# Side-chain substitutions in a minibinder against an Agarivorans cobalamin biosynthesis protein

The binder covered a mixed surface on the bifunctional adenosylcobalamin biosynthesis protein from Agarivorans: a largely nonpolar helical patch, neighbouring loops and several charged side chains. All structures and outcomes here were computed, and none was measured.

Target sequence: MMISLVLGGIRSGKSAWAEQQFKSNSELKPVYIATAKASDEEMSQRIAHHRSLRKASFETHELDYSKEVLSQVVLSYAAKKQPILLECMSTWLGWWLCTNKSVDQQLLDIQQQSATLLASLDELDSDLVIVSNEVGLGLVSDNAMGRRFADELGRLNQALAAKADKVVFVSAGLPLVLKE

Starting binder, 73 residues: SERVIVRFRLRNDEREEIVSVTFDEDALRPLGGEGEAMRERLFFKGYLIVLHYADELDLDYDSVEPVDLEIRR

A model of the two together, with the target as the first chain:
């Protein structure tokens, strides 16, 4: 069982690289846990077509924030021994920062959700690849919300890296191994 | 049921493309409220989603900018 964290900036090739870590000859079909829902009909069709061309055939699980908790979804697929591609922490974190709550309550929710996710990583029975954005590469605007997002994503990335067995930074489609 | 469509312009030197993110009732429920604060949250959330999909689809762009927000009943 192996936990990998894949980091990169915008247009880094990090998603494609992460997907390539799942060979098509895996014993069990891997699951792609999407933290973002498909947008509109046109974008949904483009995404579905793109995913149908992927070398590794993934089962897709779109996270339903009204009914599920990310850590429990991860644990449920890990209990089945399915390899898991989790993509991505940016859109997951963005969801929690955009609830109609005070900033203090949003940050408490993020802290609780992150702690629960990190604790679940100690209990995994399957391989997990986590995709996240590197904060310092122009991801968000320099305003109050953007700064809070960058701070919290940076904190989450450090905690994930500490738990991960392997950390890879992808730039221009090329991996740089930071930890293994 | 209510939905909100947030549009972004992806642009490079040669062309531009409008990309939409749709927030259905389930996605809107935790956002609550209305007015400028809700618009800011929707644009921020939409921005992150657009960047994710643009990366997944390997779209060629130099900038991603908000365009408008449409509420559809």
């Amino acid at each position: 069982m192996m936990i990998s964290l894949v980091l990169g900036g915008i247009r880094s090739g990090k998603s494609a690289w992460a997907e390539q870590q799942f060979k098509s000859n895996s014993e069990l079909k891997p699951v792609y846990i999407a933290t973002a829902k498909a947008s509109d009909e046109e974008m949904s069709q483009r995404i579905a077509h793109h995913r149908s061309l992927r070398k590794a055939s993934f089962e897709t699980h779109e996270l339903d924030y009204s009914k599920e908790v990310l850590s429990q979804v991860v644990l449920s697929y890990a209990a089945k021994k399915q390899p898991i591609l989790l993509e991505c922490m940016s859109t997951w974190l963005g969801w929690w920062l955009c609830t109609n709550k005070s900033v203090d309550q949003q940050l408490l929710d993020i802290q609780q959700q992150s702690a629960t996710l990190l604790a679940s990583l100690d209990e995994l029975d399957s391989d997990l690849v986590i995709v996240s954005n590197e904060v310092g590469l122009g991801l968000v605007s320099d305003n109050a919300m953007g700064r809070r997002f960058a701070d919290e994503l940076g904190r989450l990335n450090q905690a994930l890296a500490a738990k991960a067995d392997k950390v890879v930074f992808v730039s221009a489609g090329l991996p740089l191994v930071l930890k293994e | 049921s209510e939905r909100v469509i947030v549009r972004f312009r992806l642009r490079n030197d040669e062309r531009e493309e409008i990309v939409s993110v749709t927030f259905d009732e389930d996605a809107l429920r935790p956002l609550g409220g209305e007015g400028e604060a809700m618009r800011e949250r929707l644009f921020f959330k939409g921005y992150l989603i657009v960047l994710h999909y643009a990366d997944e689809l390997d779209l060629d762009y130099d900038s991603v900018e908000p365009v408008d927000l449409e509420i559809r009943r």

Each round was compared with the parent, the best design up to that point. Substituted residues always belong to the binder, and the residues they touched belong to the target.

## 1. Phenylalanine 44 to tyrosine, isoleucine 49 to threonine

Both sat on the binder's second helix, Phe44 against Cys98, Val140, Met145 and Phe149, and Ile49 just grazing Ala36 and Thr91. Once these substitutions were introduced, the predicted interaction weakened. Tyr44 traded Val140 for Gly146, and Thr49 remained marginal. A hydroxyl may suit that nonpolar patch poorly, though neither change was tested alone.

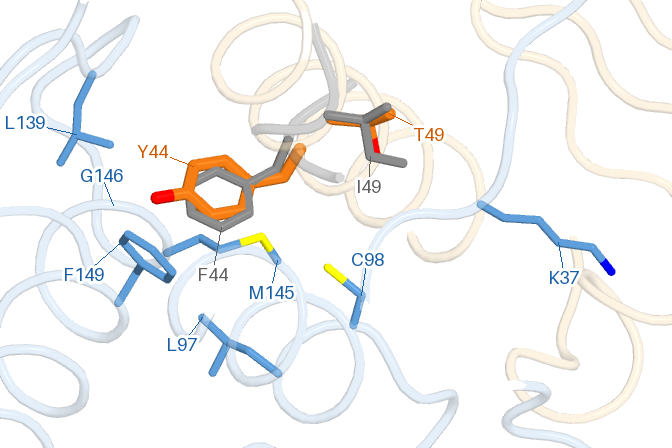
Tyr44 and Thr49 near target Cys98, Phe149 and Lys37, with old side chains gray, new ones orange and target residues blue. Here and below, any dashes link polar atoms that lie close in one sampled model; only those that persist from model to model count as bonds in the text.

## 2. Arginine 41 to leucine, phenylalanine 44 to alanine

Arg41, on the same helix, lay against Cys98 and Asn100 and hydrogen-bonded to the Cys98 backbone, beside Phe44's patch. The model said this pair greatly weakened the interface. No reliable bound arrangement emerged. Losing the ring, the hydrogen bond or both probably removed an anchor.

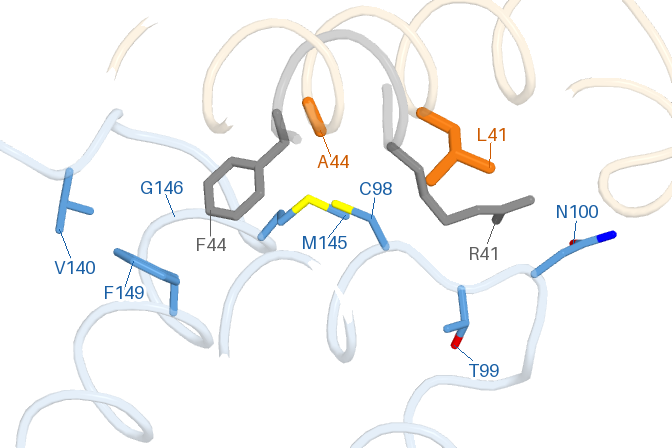
Leu41 and Ala44 with target Cys98, Asn100 and Phe149.

## 3. Tyrosine 61 to isoleucine

In the loop after that helix, Tyr61 hydrogen-bonded through its backbone to Arg11. According to the prediction, isoleucine made the binder worse at holding the target. Ile61 only brushed Arg11, perhaps because its branched side chain shifted the loop.

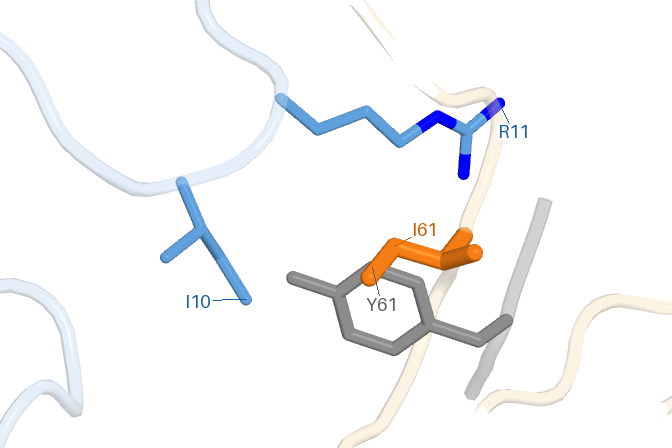
Ile61 beside target Ile10 and Arg11.

## 4. Leucine 48 to phenylalanine, aspartate 55 to glutamate

Along the second helix, Leu48 touched Phe149, while Asp55 bonded to the Arg11 backbone and formed a salt bridge with Lys14. With both substitutions, the modelled interaction weakened. Phe48 additionally reached Leu139 and Val140. Glu55 kept Lys14 but exchanged Arg11 for Ser15 and approached Glu87, where repulsion may have outweighed the extra packing.

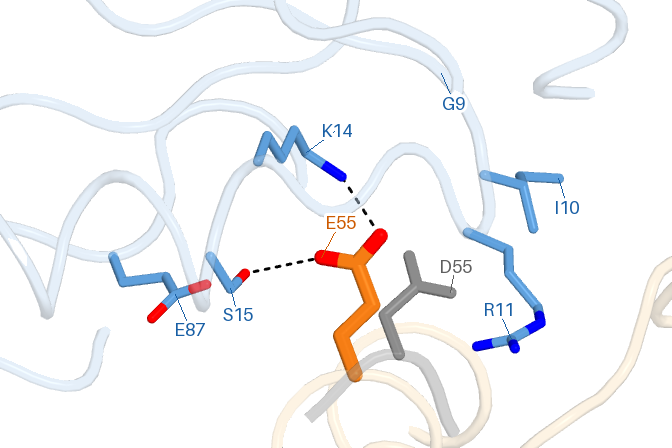
Glu55 among target Arg11, Lys14, Ser15 and Glu87.

## 5. Phenylalanine 44 to glutamine, aspartate 60 to histidine

Phe44 occupied the nonpolar patch, and the loop residue Asp60 paired with Arg11. The model reported a much weaker interface. It could not place the binder with confidence. A polar amide probably replaced the ring poorly, although the loss of Asp60's charge could also have contributed.

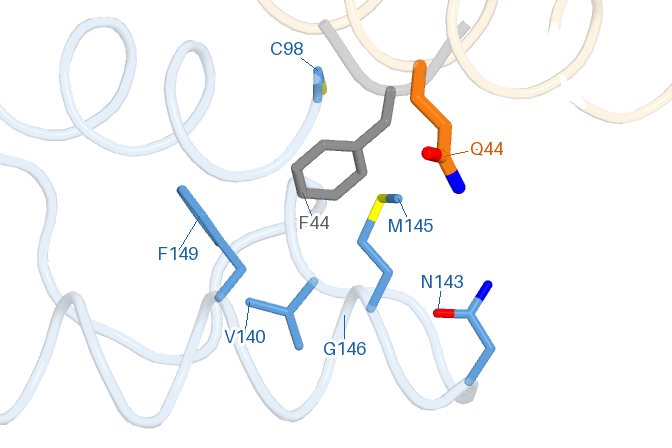
Gln44 with target Val140, Met145 and Phe149.

## 6. Lysine 45 to histidine, leucine 59 to phenylalanine

Lys45, on the second helix, rested against Trp95 and Cys98, and the loop residue Leu59 skimmed Arg11 and Arg46. The prediction had this binder holding the target better, and it became the parent. His45 kept both partners, the Phe59 backbone bonded to Arg11, and binder Leu31 gained Trp95 and Thr99. A compact ring may suit the tryptophan's surroundings, but either substitution could have been responsible.

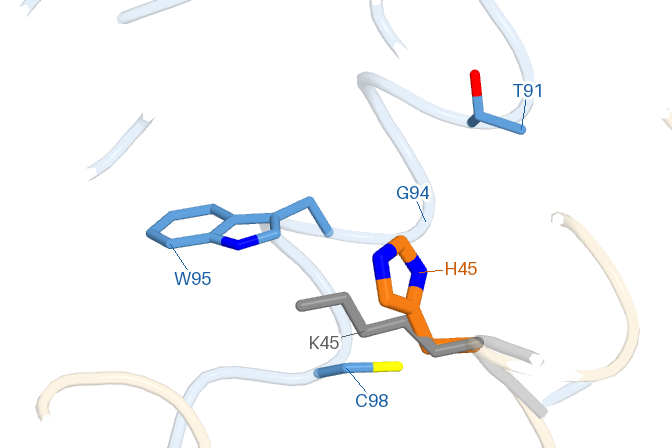
His45 beside target Trp95 and Cys98.

## 7. Glutamate 40 to leucine, tyrosine 53 to aspartate

On the second helix, Glu40 touched Met145. Tyr53 bonded to the Ala36 and Ala38 backbones and contacted Ala38, Met43 and Ile47. After both changes, the predicted interaction persisted about unaltered, so the parent stayed. Leu40 hardly reached Met145, while Asp53 hydrogen-bonded to Ser39 and paired with Arg51, possibly offsetting the lost ring.

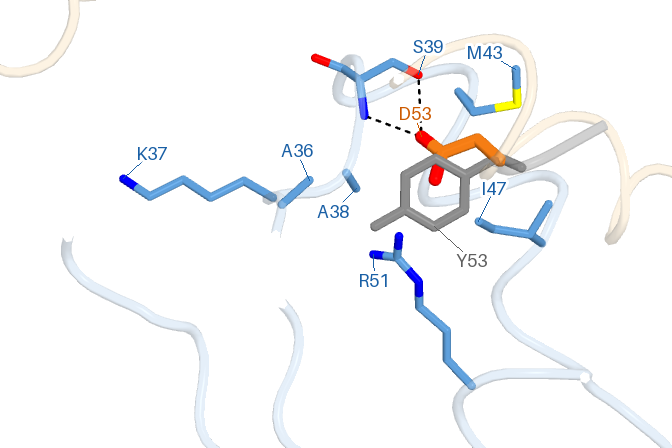
Asp53 near target Ser39, Ile47 and Arg51.

## 8. Glutamate 40 to aspartate, glutamate 56 to lysine

Glu40 touched Met145, while Glu56, late in the same helix, lay against Ile47 and hydrogen-bonded to His50. The model said these substitutions weakened the interface. Asp40 largely lost Met145, and Lys56 kept only His50. A positive charge near target Arg54 was plausibly unfavorable, though it was not tested separately.

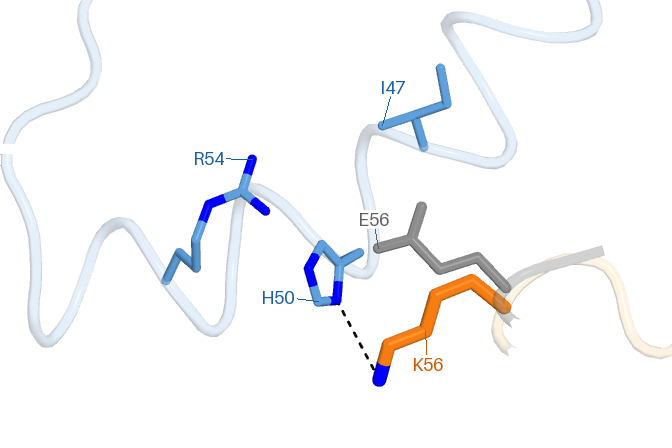
Lys56 with target Ile47, His50 and Arg54.

## 9. Valine 19 to proline, aspartate 58 to isoleucine

Val19, on the second strand, contacted Arg46, and the loop residue Asp58 had only a glancing contact with Arg11. By the prediction, the binder held the target about as well as before, and the parent was retained. Pro19 met Met43 instead, and Ile58 had no lasting partner. Neither original side chain appeared essential at this stage.

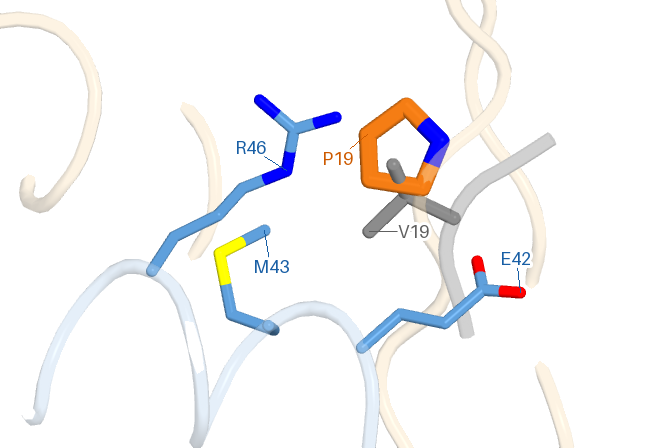
Pro19 near target Met43 and Arg46.

## 10. Proline 30 to glutamate

Pro30, in the first helix, leaned on Trp95 and shared a backbone hydrogen bond with Asn100. Once glutamate was introduced, the computed interaction strengthened, giving a new parent. Glu30 kept both contacts, and binder Ala27 now reached Trp95. Removing proline may have let the helix settle against the tryptophan.

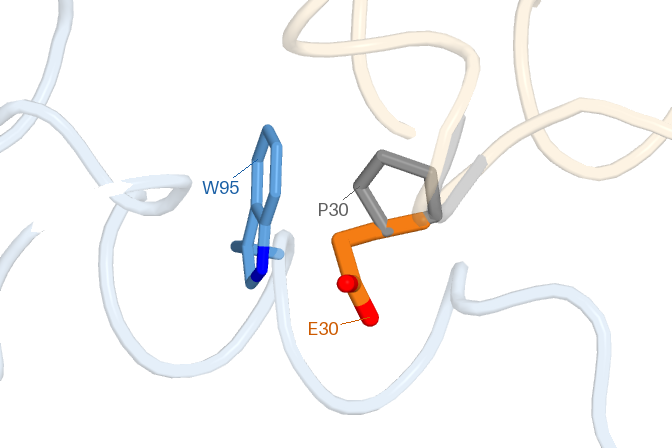
Glu30 beside target Trp95.

## 11. Valine 50 to alanine, tyrosine 61 to lysine

Val50, in the second helix, had no consistent target partner, and Tyr61 by now rested on Ile10. The model said the pair strengthened the interface, and both were carried forward. Ala50 stayed out of contact, while Lys61 kept Ile10 and bonded to the Gly138 backbone. On the binder's first strand, Arg3 gained a salt bridge with Glu41, Arg7 gained one with Glu42, and Ile5 touched Glu42. Lysine's reach may have helped, as may a subtle repacking around Ala50.

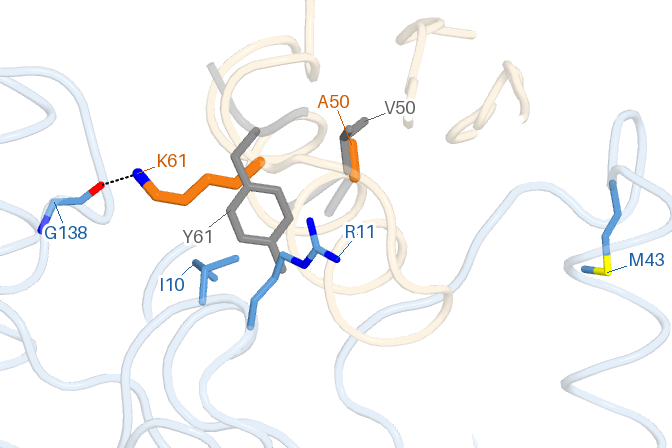
Lys61 and Ala50 with target Ile10, Met43 and Gly138.

## 12. Glutamate 30 to asparagine

Glu30 contacted Trp95 and the Asn100 backbone. According to the prediction, asparagine left the binder about equally good at holding the target, so glutamate stayed. Asn30 preserved both contacts, suggesting that round 10's gain owed more to removing proline than to adding charge.

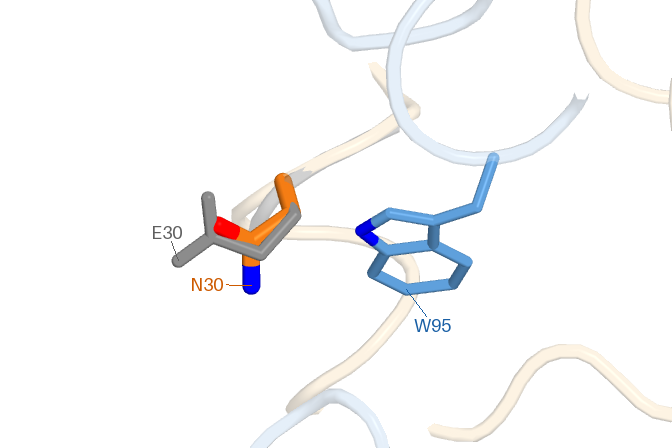
Asn30 beside target Trp95.

## 13. Tyrosine 53 to histidine

Tyr53 lay against Ala38 and Ile47 and bonded to the Ala38 backbone. With histidine, the predicted interaction was essentially unchanged, and the parent stood. His53 kept the packing without the hydrogen bond, so the tyrosine hydroxyl seemed dispensable.

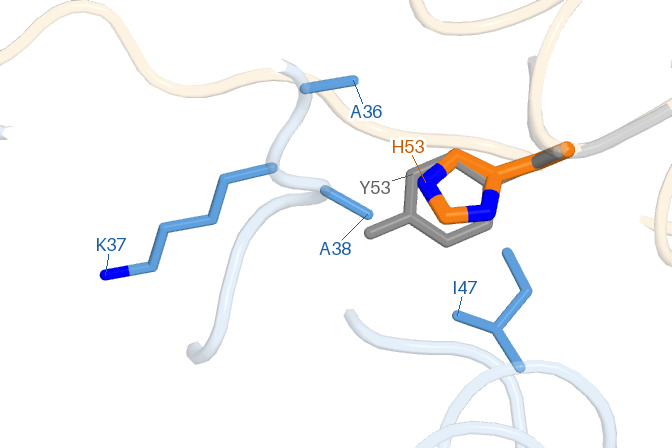
His53 with target Ala38 and Ile47.

## 14. Valine 19 to proline

In this parent, Val19 only grazed Ala38 and Ile47. The model said proline weakened the interface. Pro19 again met Met43, but the binder's first strand lost Glu41 and Glu42. Proline may have disturbed the sheet, costing contacts that round 9's parent had not yet acquired.

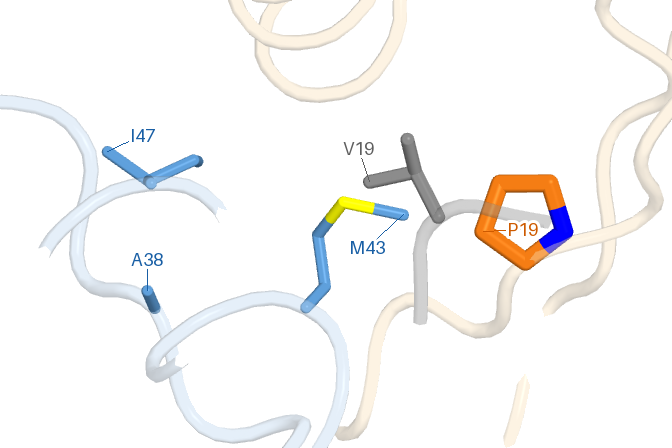
Pro19 near target Ala38, Met43 and Ile47.

## 15. Glycine 32 to tyrosine, phenylalanine 44 to leucine

Gly32, in the loop after the first helix, bonded through its backbone to Asn100. Phe44 touched Cys98, Val140, Met145, Gly146 and Phe149. The prediction made this binder far worse at holding the target. It shifted position and lost the first strand's salt bridges. Leu44 retained only Cys98 and Met145, and Tyr32 scarcely met Cys98 and Asn100. Leucine probably underfilled the patch, though replacing a flexible glycine may also have hurt.

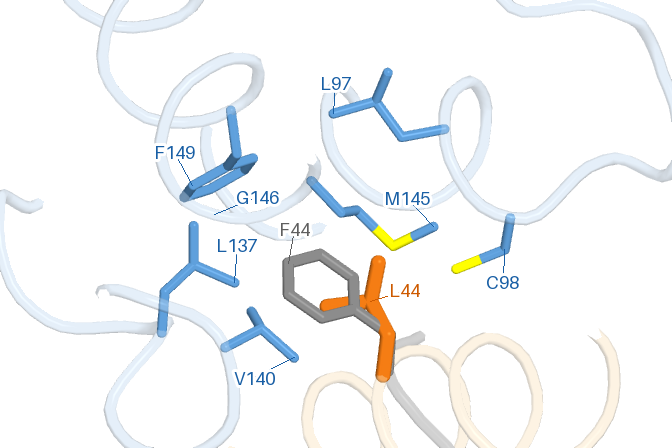
Leu44 with target Cys98, Val140, Met145 and Phe149.

## What the predictions favored

The best design came from round 11 and was predicted to bind far better than the start. It carried proline 30 to glutamate, lysine 45 to histidine, valine 50 to alanine, leucine 59 to phenylalanine and tyrosine 61 to lysine.

Final binder: SERVIVRFRLRNDEREEIVSVTFDEDALRELGGEGEAMRERLFFHGYLIALHYADELDFDKDSVEPVDLEIRR

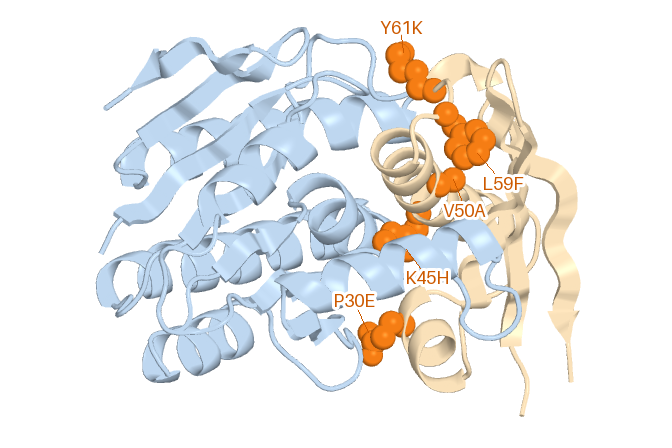
The final complex, with the target pale blue, the binder pale orange and side chains that differ from the start as orange spheres.

The predictions favored phenylalanine at binder position 44, against target Cys98, Val140, Met145 and Phe149. Every variant replacing it fared worse, although each carried another substitution. Nearby, target Trp95 was well served by binder Leu31, His45 and either glutamate or asparagine at position 30, while binder Arg41 bonded to the Cys98 backbone.

The target's basic residues were matched by binder acids: Asp55 for Lys14, Glu56 for Arg54, and Asp58 and Asp60 for Arg11. Conversely, binder Arg3 and Arg7 met target Glu41 and Glu42. Binder position 61 did well with lysine, introduced alongside Ala50, and position 53 tolerated variety.

The clearest binder residues to avoid were isoleucine at 61 and proline at 30 or, once the first strand was engaged, at 19. Paired substitutions also argued, less directly, against lengthening Asp55 or reversing the charge of Glu56.